# A minibinder on the sheet edge of a cupin

A phenylalanine stood at the centre of this site, offering its backbone for strand pairing and its ring for hydrophobic packing. It belonged to the target, a cupin from Halorubrum distributum, which was paired with a 94-residue minibinder.

Target sequence: MDVIRIDEISEENRGEYSIKRLFTEQLEHDVENVGFYRTLIPEGNKVAKHHHENLDEVLYFLTDGIVETDEEIIEFNTGDSMVLKKGDNHEIRAENGEVRLIAVKLPNHKEDKTMASS

Starting binder: GKITIEIDAEAMAEFDTIDERVEAAPFPIELAILAAKNSKNFPPGETELTVTIKLDGHTLPLNFDLDNPDFLEDAREPLRAFLRAVEADEAASH

Co-folded model of the target and the binder:
């Protein structure tokens, strides 16, 4: 998985730099379809820890938010991105207000979700 | 090559104006192109890509020359016209 911080990218390089960082490895899946969705998490709620078996996913934060992986808890600000590959467990939490983000599914498999064992 | 981008109405609704939507729309397009080029089945050396955008029952095909460094900028006016047509159709339903 990769995290892209909007404030670490100069305006003049933002397009080229941020896009190149989104894919540090070859994608595991054939991409003929892309899904572009809004995820809304009301304050105090979460998307329980899960991963995807048959897609890669990009999260683009429209608000601040928190993601817990198997390794760490990561704070996100508006404009930050996260790339999630096959098997990357993540839980998204709205601890300090409603969380809104754009989820890009690569490819667009609408029901590909595997809950993490605790 | 060909890619379809399905944009959920709720995702586009996060942006209030046509101008904001035109500024936001290049991101999913560029991401889809990069994803396609990094997938295992993308033909090496392919320079042409058709991206079909689907939104609210409307469809916009965009033909990109990936060797053109301005291909996303050139898409802005077609995107603006498309988003205006979607908005006009929604308004006529009321």

Binding was never measured, and every structure and effect described here was a computed prediction.

In the starting complex, binder residues T4, E6 and D8, on the first strand and the loop after it, made backbone hydrogen bonds along target E32, V34 and that phenylalanine, F36. From the binder's first helix, E10 formed a salt bridge with target R38, and E14 with R38 and R100. The second helix laid F27, P28, L31 and their neighbours against a hydrophobic surface, and the following loop reached target D30.

Each candidate was made by swapping residues in the template, meaning the best design up to that point.

## The charged contacts and the loop after the second helix

The first candidate combined E10R with K40Y, and predicted affinity fell sharply. Binder E10 had paired with target R38, whereas R10 found no lasting partner. K40 had only grazed target Q26, L27, E28 and D30, and Y40 made no stable contact. Binder E30 and L34 also left target I19. Placing one arginine beside another was a plausible cause, though the tyrosine's share could not be separated. Neither swap was kept.

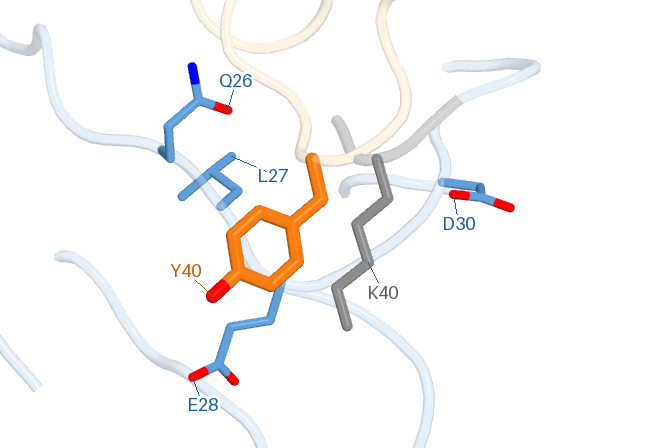
The K40Y swap is shown beside target Q26, L27, E28 and D30, with the old side chain gray, the new one orange and the target's residues blue. Dashes in these pictures mark polar contacts in a single prediction; the text goes by what most predictions agree on, which may be fewer bonds.

With E6K and K40R, the modelled interaction became much weaker. The binder shifted, and K6 kept the backbone hydrogen bond to target V34 but lost the bonds that E6 had made to F36 and N108. R40 settled against target D30 and binder D70 reached target Y17, while E10 lost its salt bridge to target R38. The charge reversal may have disturbed the strand pairing, but neither swap was tested alone. The template stayed as it was.

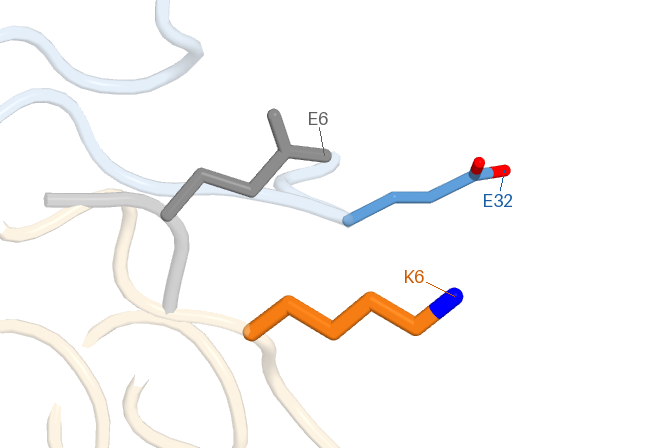
The E6K swap appears near target E32, with the old binder superimposed on the new pose.

## The hydrophobic face of the second helix

F27A together with L31F was expected to hurt severely. Binder F27 had rested on target Y60, and L31 had sat among target F23, V58 and V104. After the swaps, the binder could not be placed reliably, so there were no new contacts to interpret. Removing a ring may have left a gap, and adding one a helical turn away may have crowded the surface. Both swaps were dropped.

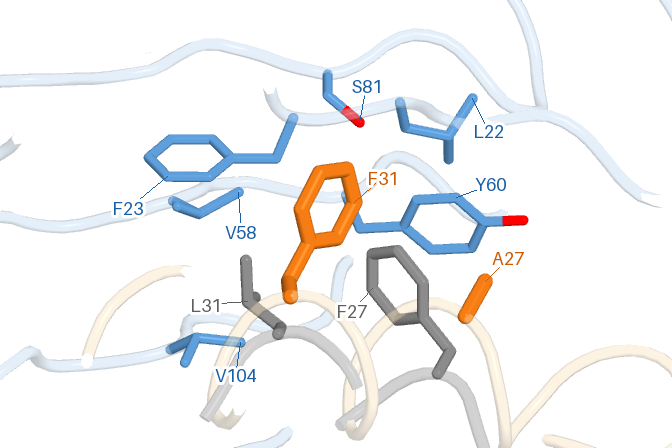
L31F and F27A are shown with target L22, F23, V58, Y60, S81 and V104.

## The loop facing target D30

K40P came alone, and predicted binding was stronger. Where the lysine had only brushed the target, the proline lay against E28, H29 and D30. Binder T4 also gained contact with target N33, although F27 lost target Y60. Proline restricts the backbone, so it may have held the loop in a shape suited to this stretch of the target. This candidate became the template.

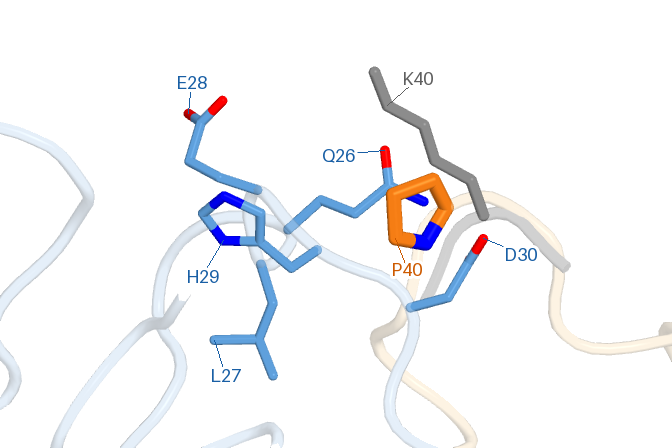
K40P is shown against the target segment from Q26 to D30.

Adding P26L and N41K made predicted affinity rise. Binder N41 had hydrogen-bonded to target D30, and K41 replaced that bonding with a salt bridge. Position 26 had no persistent target contact as either proline or leucine. Elsewhere the packing rearranged: binder I5 moved from target F36 to V34, A11 gained F36 and F15 gained L62, while T4 lost N33 and F27 lost I19.

The new charge pair was an attractive explanation, but removing a proline could also have altered the second helix, so the credit belonged to the pair. Both swaps joined K40P in the template.

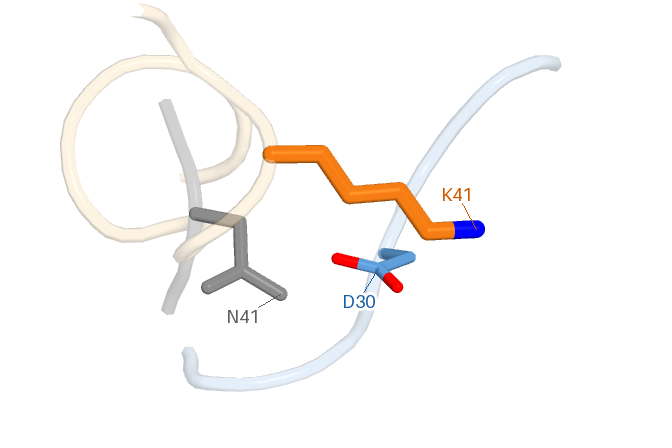
N41K is shown next to target D30.

## The start of the paired strand

I3V left predicted binding about the same. Isoleucine and valine both skimmed target V31 through V34. Both are beta-branched and comfortable in a strand, and the missing carbon apparently did little at the interface. The template kept I3.

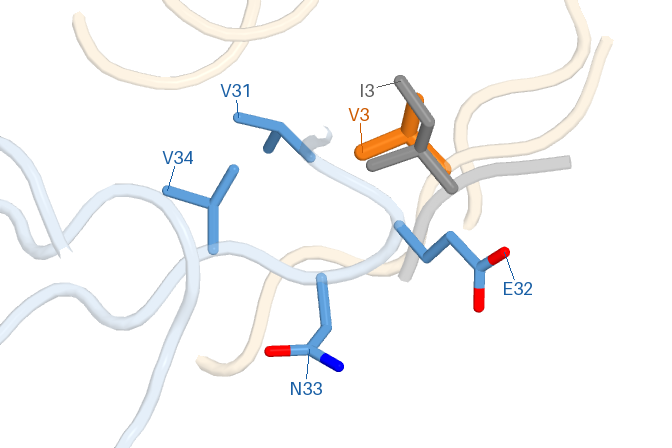
I3V is drawn alongside target V31, E32, N33 and V34.

## Where the second helix meets the loop

The modelled interaction hardly changed with S39G and V51I. Glycine gave up the hydrogen bond from binder S39 to target D30, while position 51, on the binder's second strand, had no regular contact before or after. The serine's bond therefore seemed dispensable, perhaps because binder K41 also engaged D30. The pair was not carried forward.

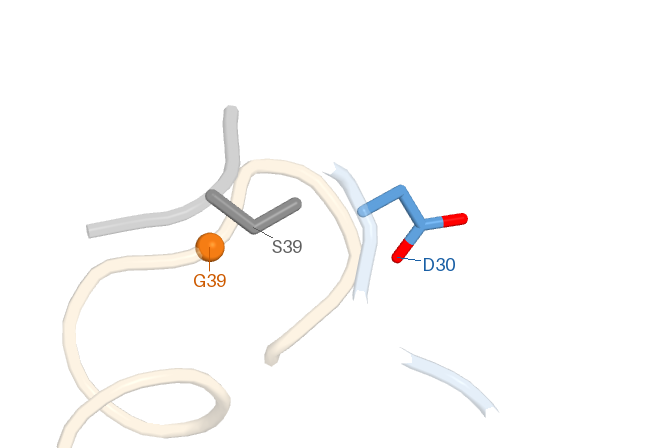
S39G is shown beside target D30.

L34D with A35S was expected neither to help nor to hurt. Binder L34 had leaned on target I19, a contact the aspartate did not keep. S35 retained the alanine's contact with target V31 and added L27. Either this end of the helix tolerated polar residues, or a loss and a gain cancelled. The template was unchanged.

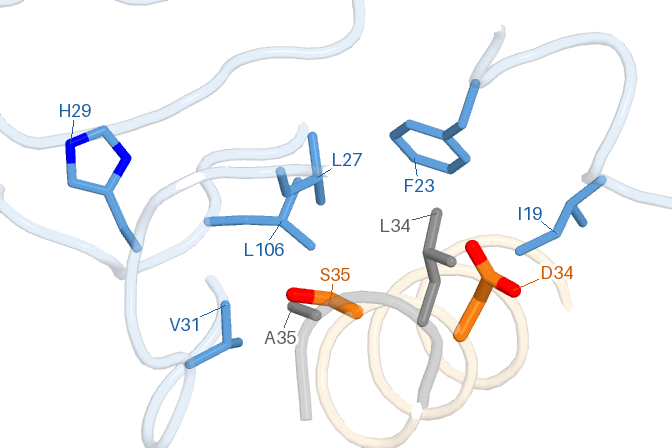
A35S and L34D appear among target I19, F23, L27, H29, V31 and L106.

## The first helix and the loop leading into it

Predicted affinity fell with D8W. Like the aspartate, the tryptophan made a backbone hydrogen bond with target F36 and lay against Y37. The losses were elsewhere, in the packing of binder A11 on target R38, E14 on R100 and L34 on I19, although binder M12 gained target F36. The swap may have changed how the adjoining helix sat, and it was discarded.

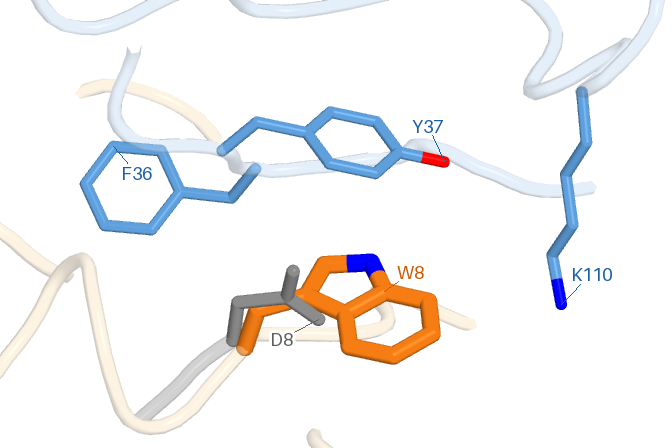
D8W is shown with target F36, Y37 and K110.

Under D8I, the modelled interaction got weaker. The contacts with target F36 and Y37 again survived, but binder E10 lost its salt bridge with target R38. Two differently shaped hydrophobic residues had thus preserved the local contacts while disturbing the first helix's. Aspartate often stabilizes the start of a helix, and such a role would fit both results. D8 stayed in the template.

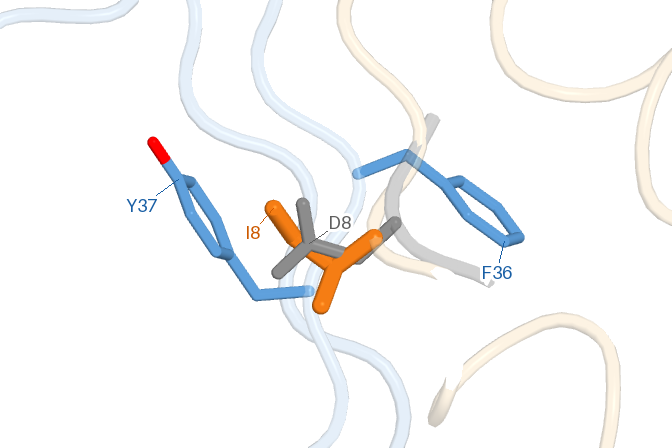
D8I is shown with target F36 and Y37.

The candidate carrying E14N and K41E had far weaker predicted binding. Binder N14 still hydrogen-bonded to target R38 and R100, but a neutral amide could not reproduce the glutamate's salt bridges. E41 put a negative charge beside target D30, where the lysine had supplied a positive one. Charge pairing was lost in separate parts of the interface at once, which probably explained the size of the drop without showing which swap cost more. Neither was retained.

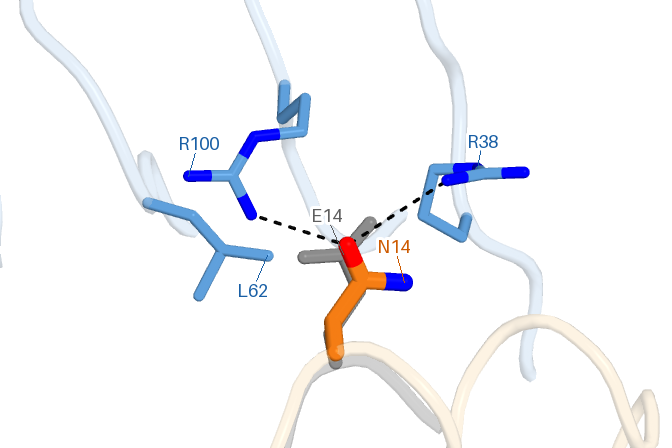
E14N is drawn with target R38, L62 and R100.

## The paired strand and the helix beside it

E6D and E30S left predicted affinity essentially level. Binder D6 preserved the backbone pairing with target V34 and F36, and traded a salt bridge with K110 for a hydrogen bond to N108. Binder S30 touched target I19 as E30 had. In contrast to the earlier candidate with lysine at position 6, this one kept both an acidic side chain and the strand pairing, which may be why it was tolerated. It did not replace the template.

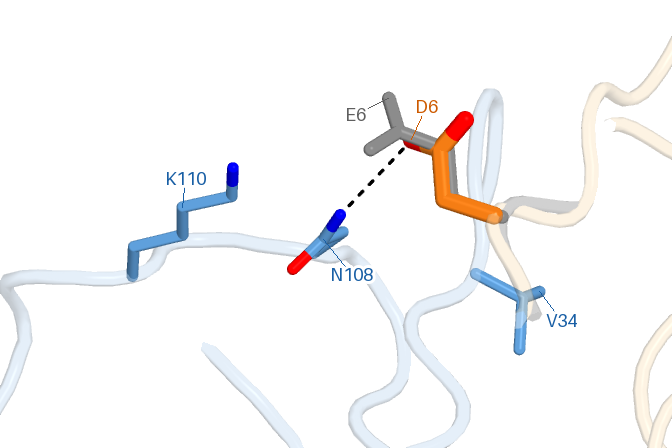
E6D is shown near target V34, N108 and K110.

I7V plus L31A was expected to hurt. Binder V7 still met target F36, as the isoleucine had. L31, however, had spanned target I19, F23, V58 and V104, and alanine reached only F23. Binder F27 picked up target I19 and I3 picked up E32, evidently without making up the difference. An underfilled hydrophobic patch was the likelier cause, though I7V could have contributed. The template kept I7 and L31.

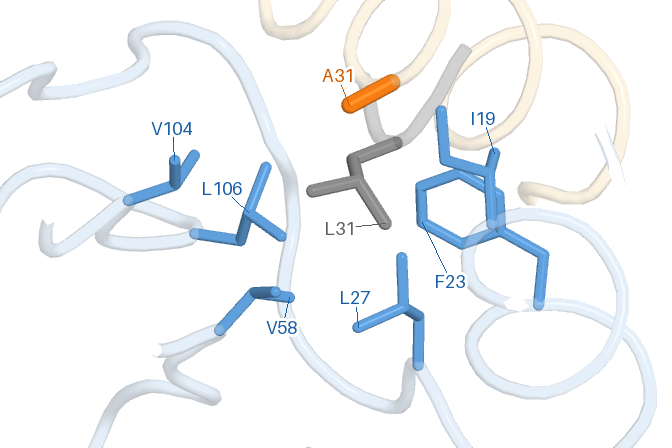
L31A is shown among target I19, F23, L27, V58, V104 and L106.

## The rim of the interface

With S39R, predicted binding was much as before. The serine's hydrogen bond to target D30 gave way to arginine packing against that residue, and binder K41 lost its own packing there. The arginine formed no salt bridge, so the swap seemed to redistribute contact around the aspartate without adding to it. S39 was retained.

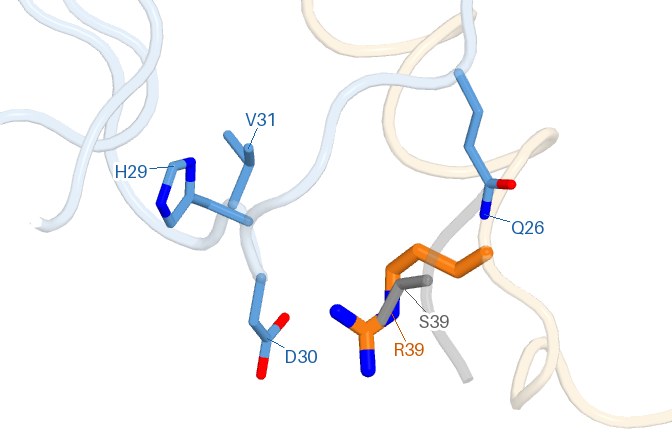
S39R appears with target Q26, H29, D30 and V31.

E23F and L26V made no clear difference to the modelled interaction. Binder F23 reached target Y60, which the glutamate had not engaged, and position 26 remained without a stable partner. Meanwhile binder E6 lost its salt bridge with target K110, and E10 its packing on R38. These losses may have offset the new aromatic contact. The swaps were set aside.

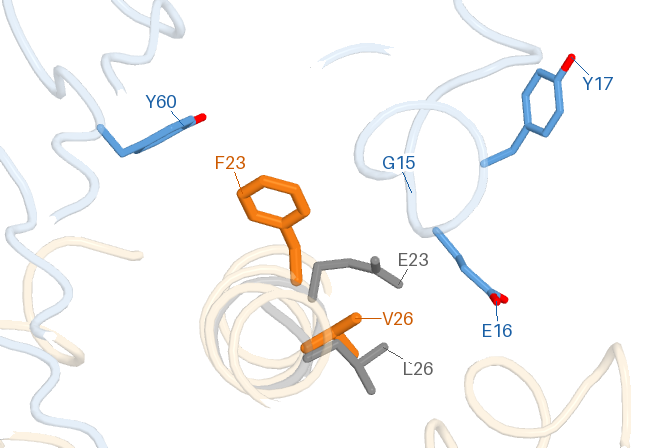
E23F and L26V are shown with target G15, E16, Y17 and Y60.

K2R was expected to have little effect. Lysine and arginine both made only glancing contact with target E32, so the swap conserved a charge at a position that scarcely took part. Binder N38 gained a backbone hydrogen bond to target Q26, with no evident benefit. The template kept K2.

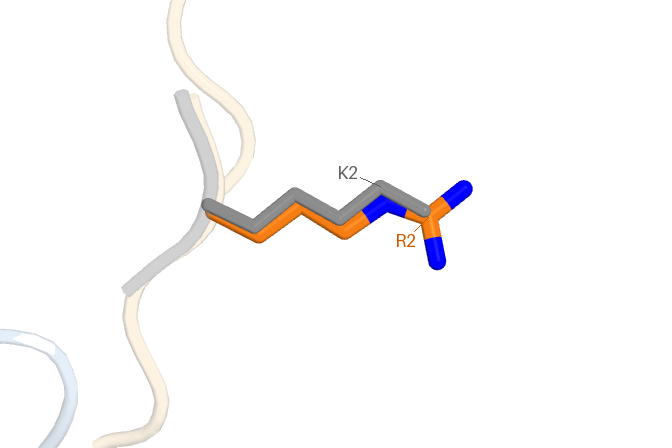
K2R is shown alone, with no target residue near enough to draw.

Predicted affinity held steady with I3T, which was not adopted. Like isoleucine and valine, threonine only skirted target V31 through V34. All three are beta-branched, and within that family neither size nor polarity seemed to matter here.

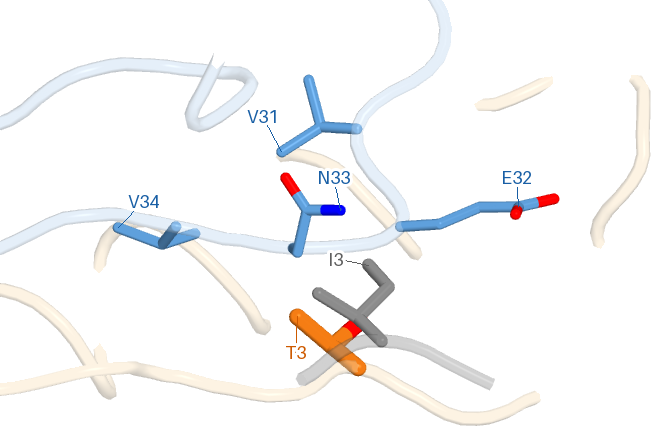
I3T is drawn alongside target V31, E32, N33 and V34.

## The interface as a whole

The best design carried P26L, K40P and N41K. Its predicted binding was stronger than that of the starting binder, and its interface was modelled with confidence.

Final binder: GKITIEIDAEAMAEFDTIDERVEAALFPIELAILAAKNSPKFPPGETELTVTIKLDGHTLPLNFDLDNPDFLEDAREPLRAFLRAVEADEAASH

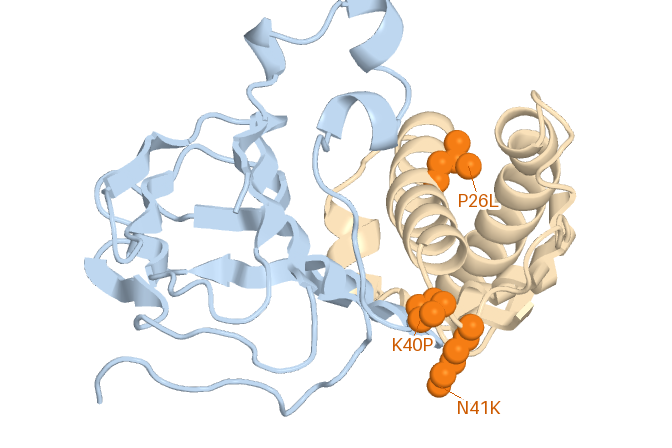
The whole final complex is shown with the target pale blue, the binder pale orange and the side chains that differ from the start as orange spheres.

The predictions favored a binder strand that paired its backbone with target E32, V34 and F36 through positions 4, 6 and 8, supported by hydrophobic I5 and I7. Either acidic residue served at position 6, and aspartate did better than tryptophan or isoleucine at position 8. On the second helix, the favored arrangement set F27 and L31 against the hydrophobic surface around target V58 and V104, with P28 on target F36.

Around that core, the predictions favored complementary charges: glutamates at binder positions 10 and 14 facing the patch formed by target R38 and R100, and lysine at 41 facing target D30. Proline at 40 was the only predicted gain traced to a single swap. Binder positions 2, 3, 23, 30, 34, 35 and 39 tolerated the swaps tried without a net gain.

The clearest thing to avoid was a bulky hydrophobic residue at binder position 8. Paired swaps, whose individual effects remained uncertain, also argued against reversing the charge at 6, 10 or 41, neutralizing 14, removing the ring at 27, and replacing the leucine at 31 with something much smaller or bulkier.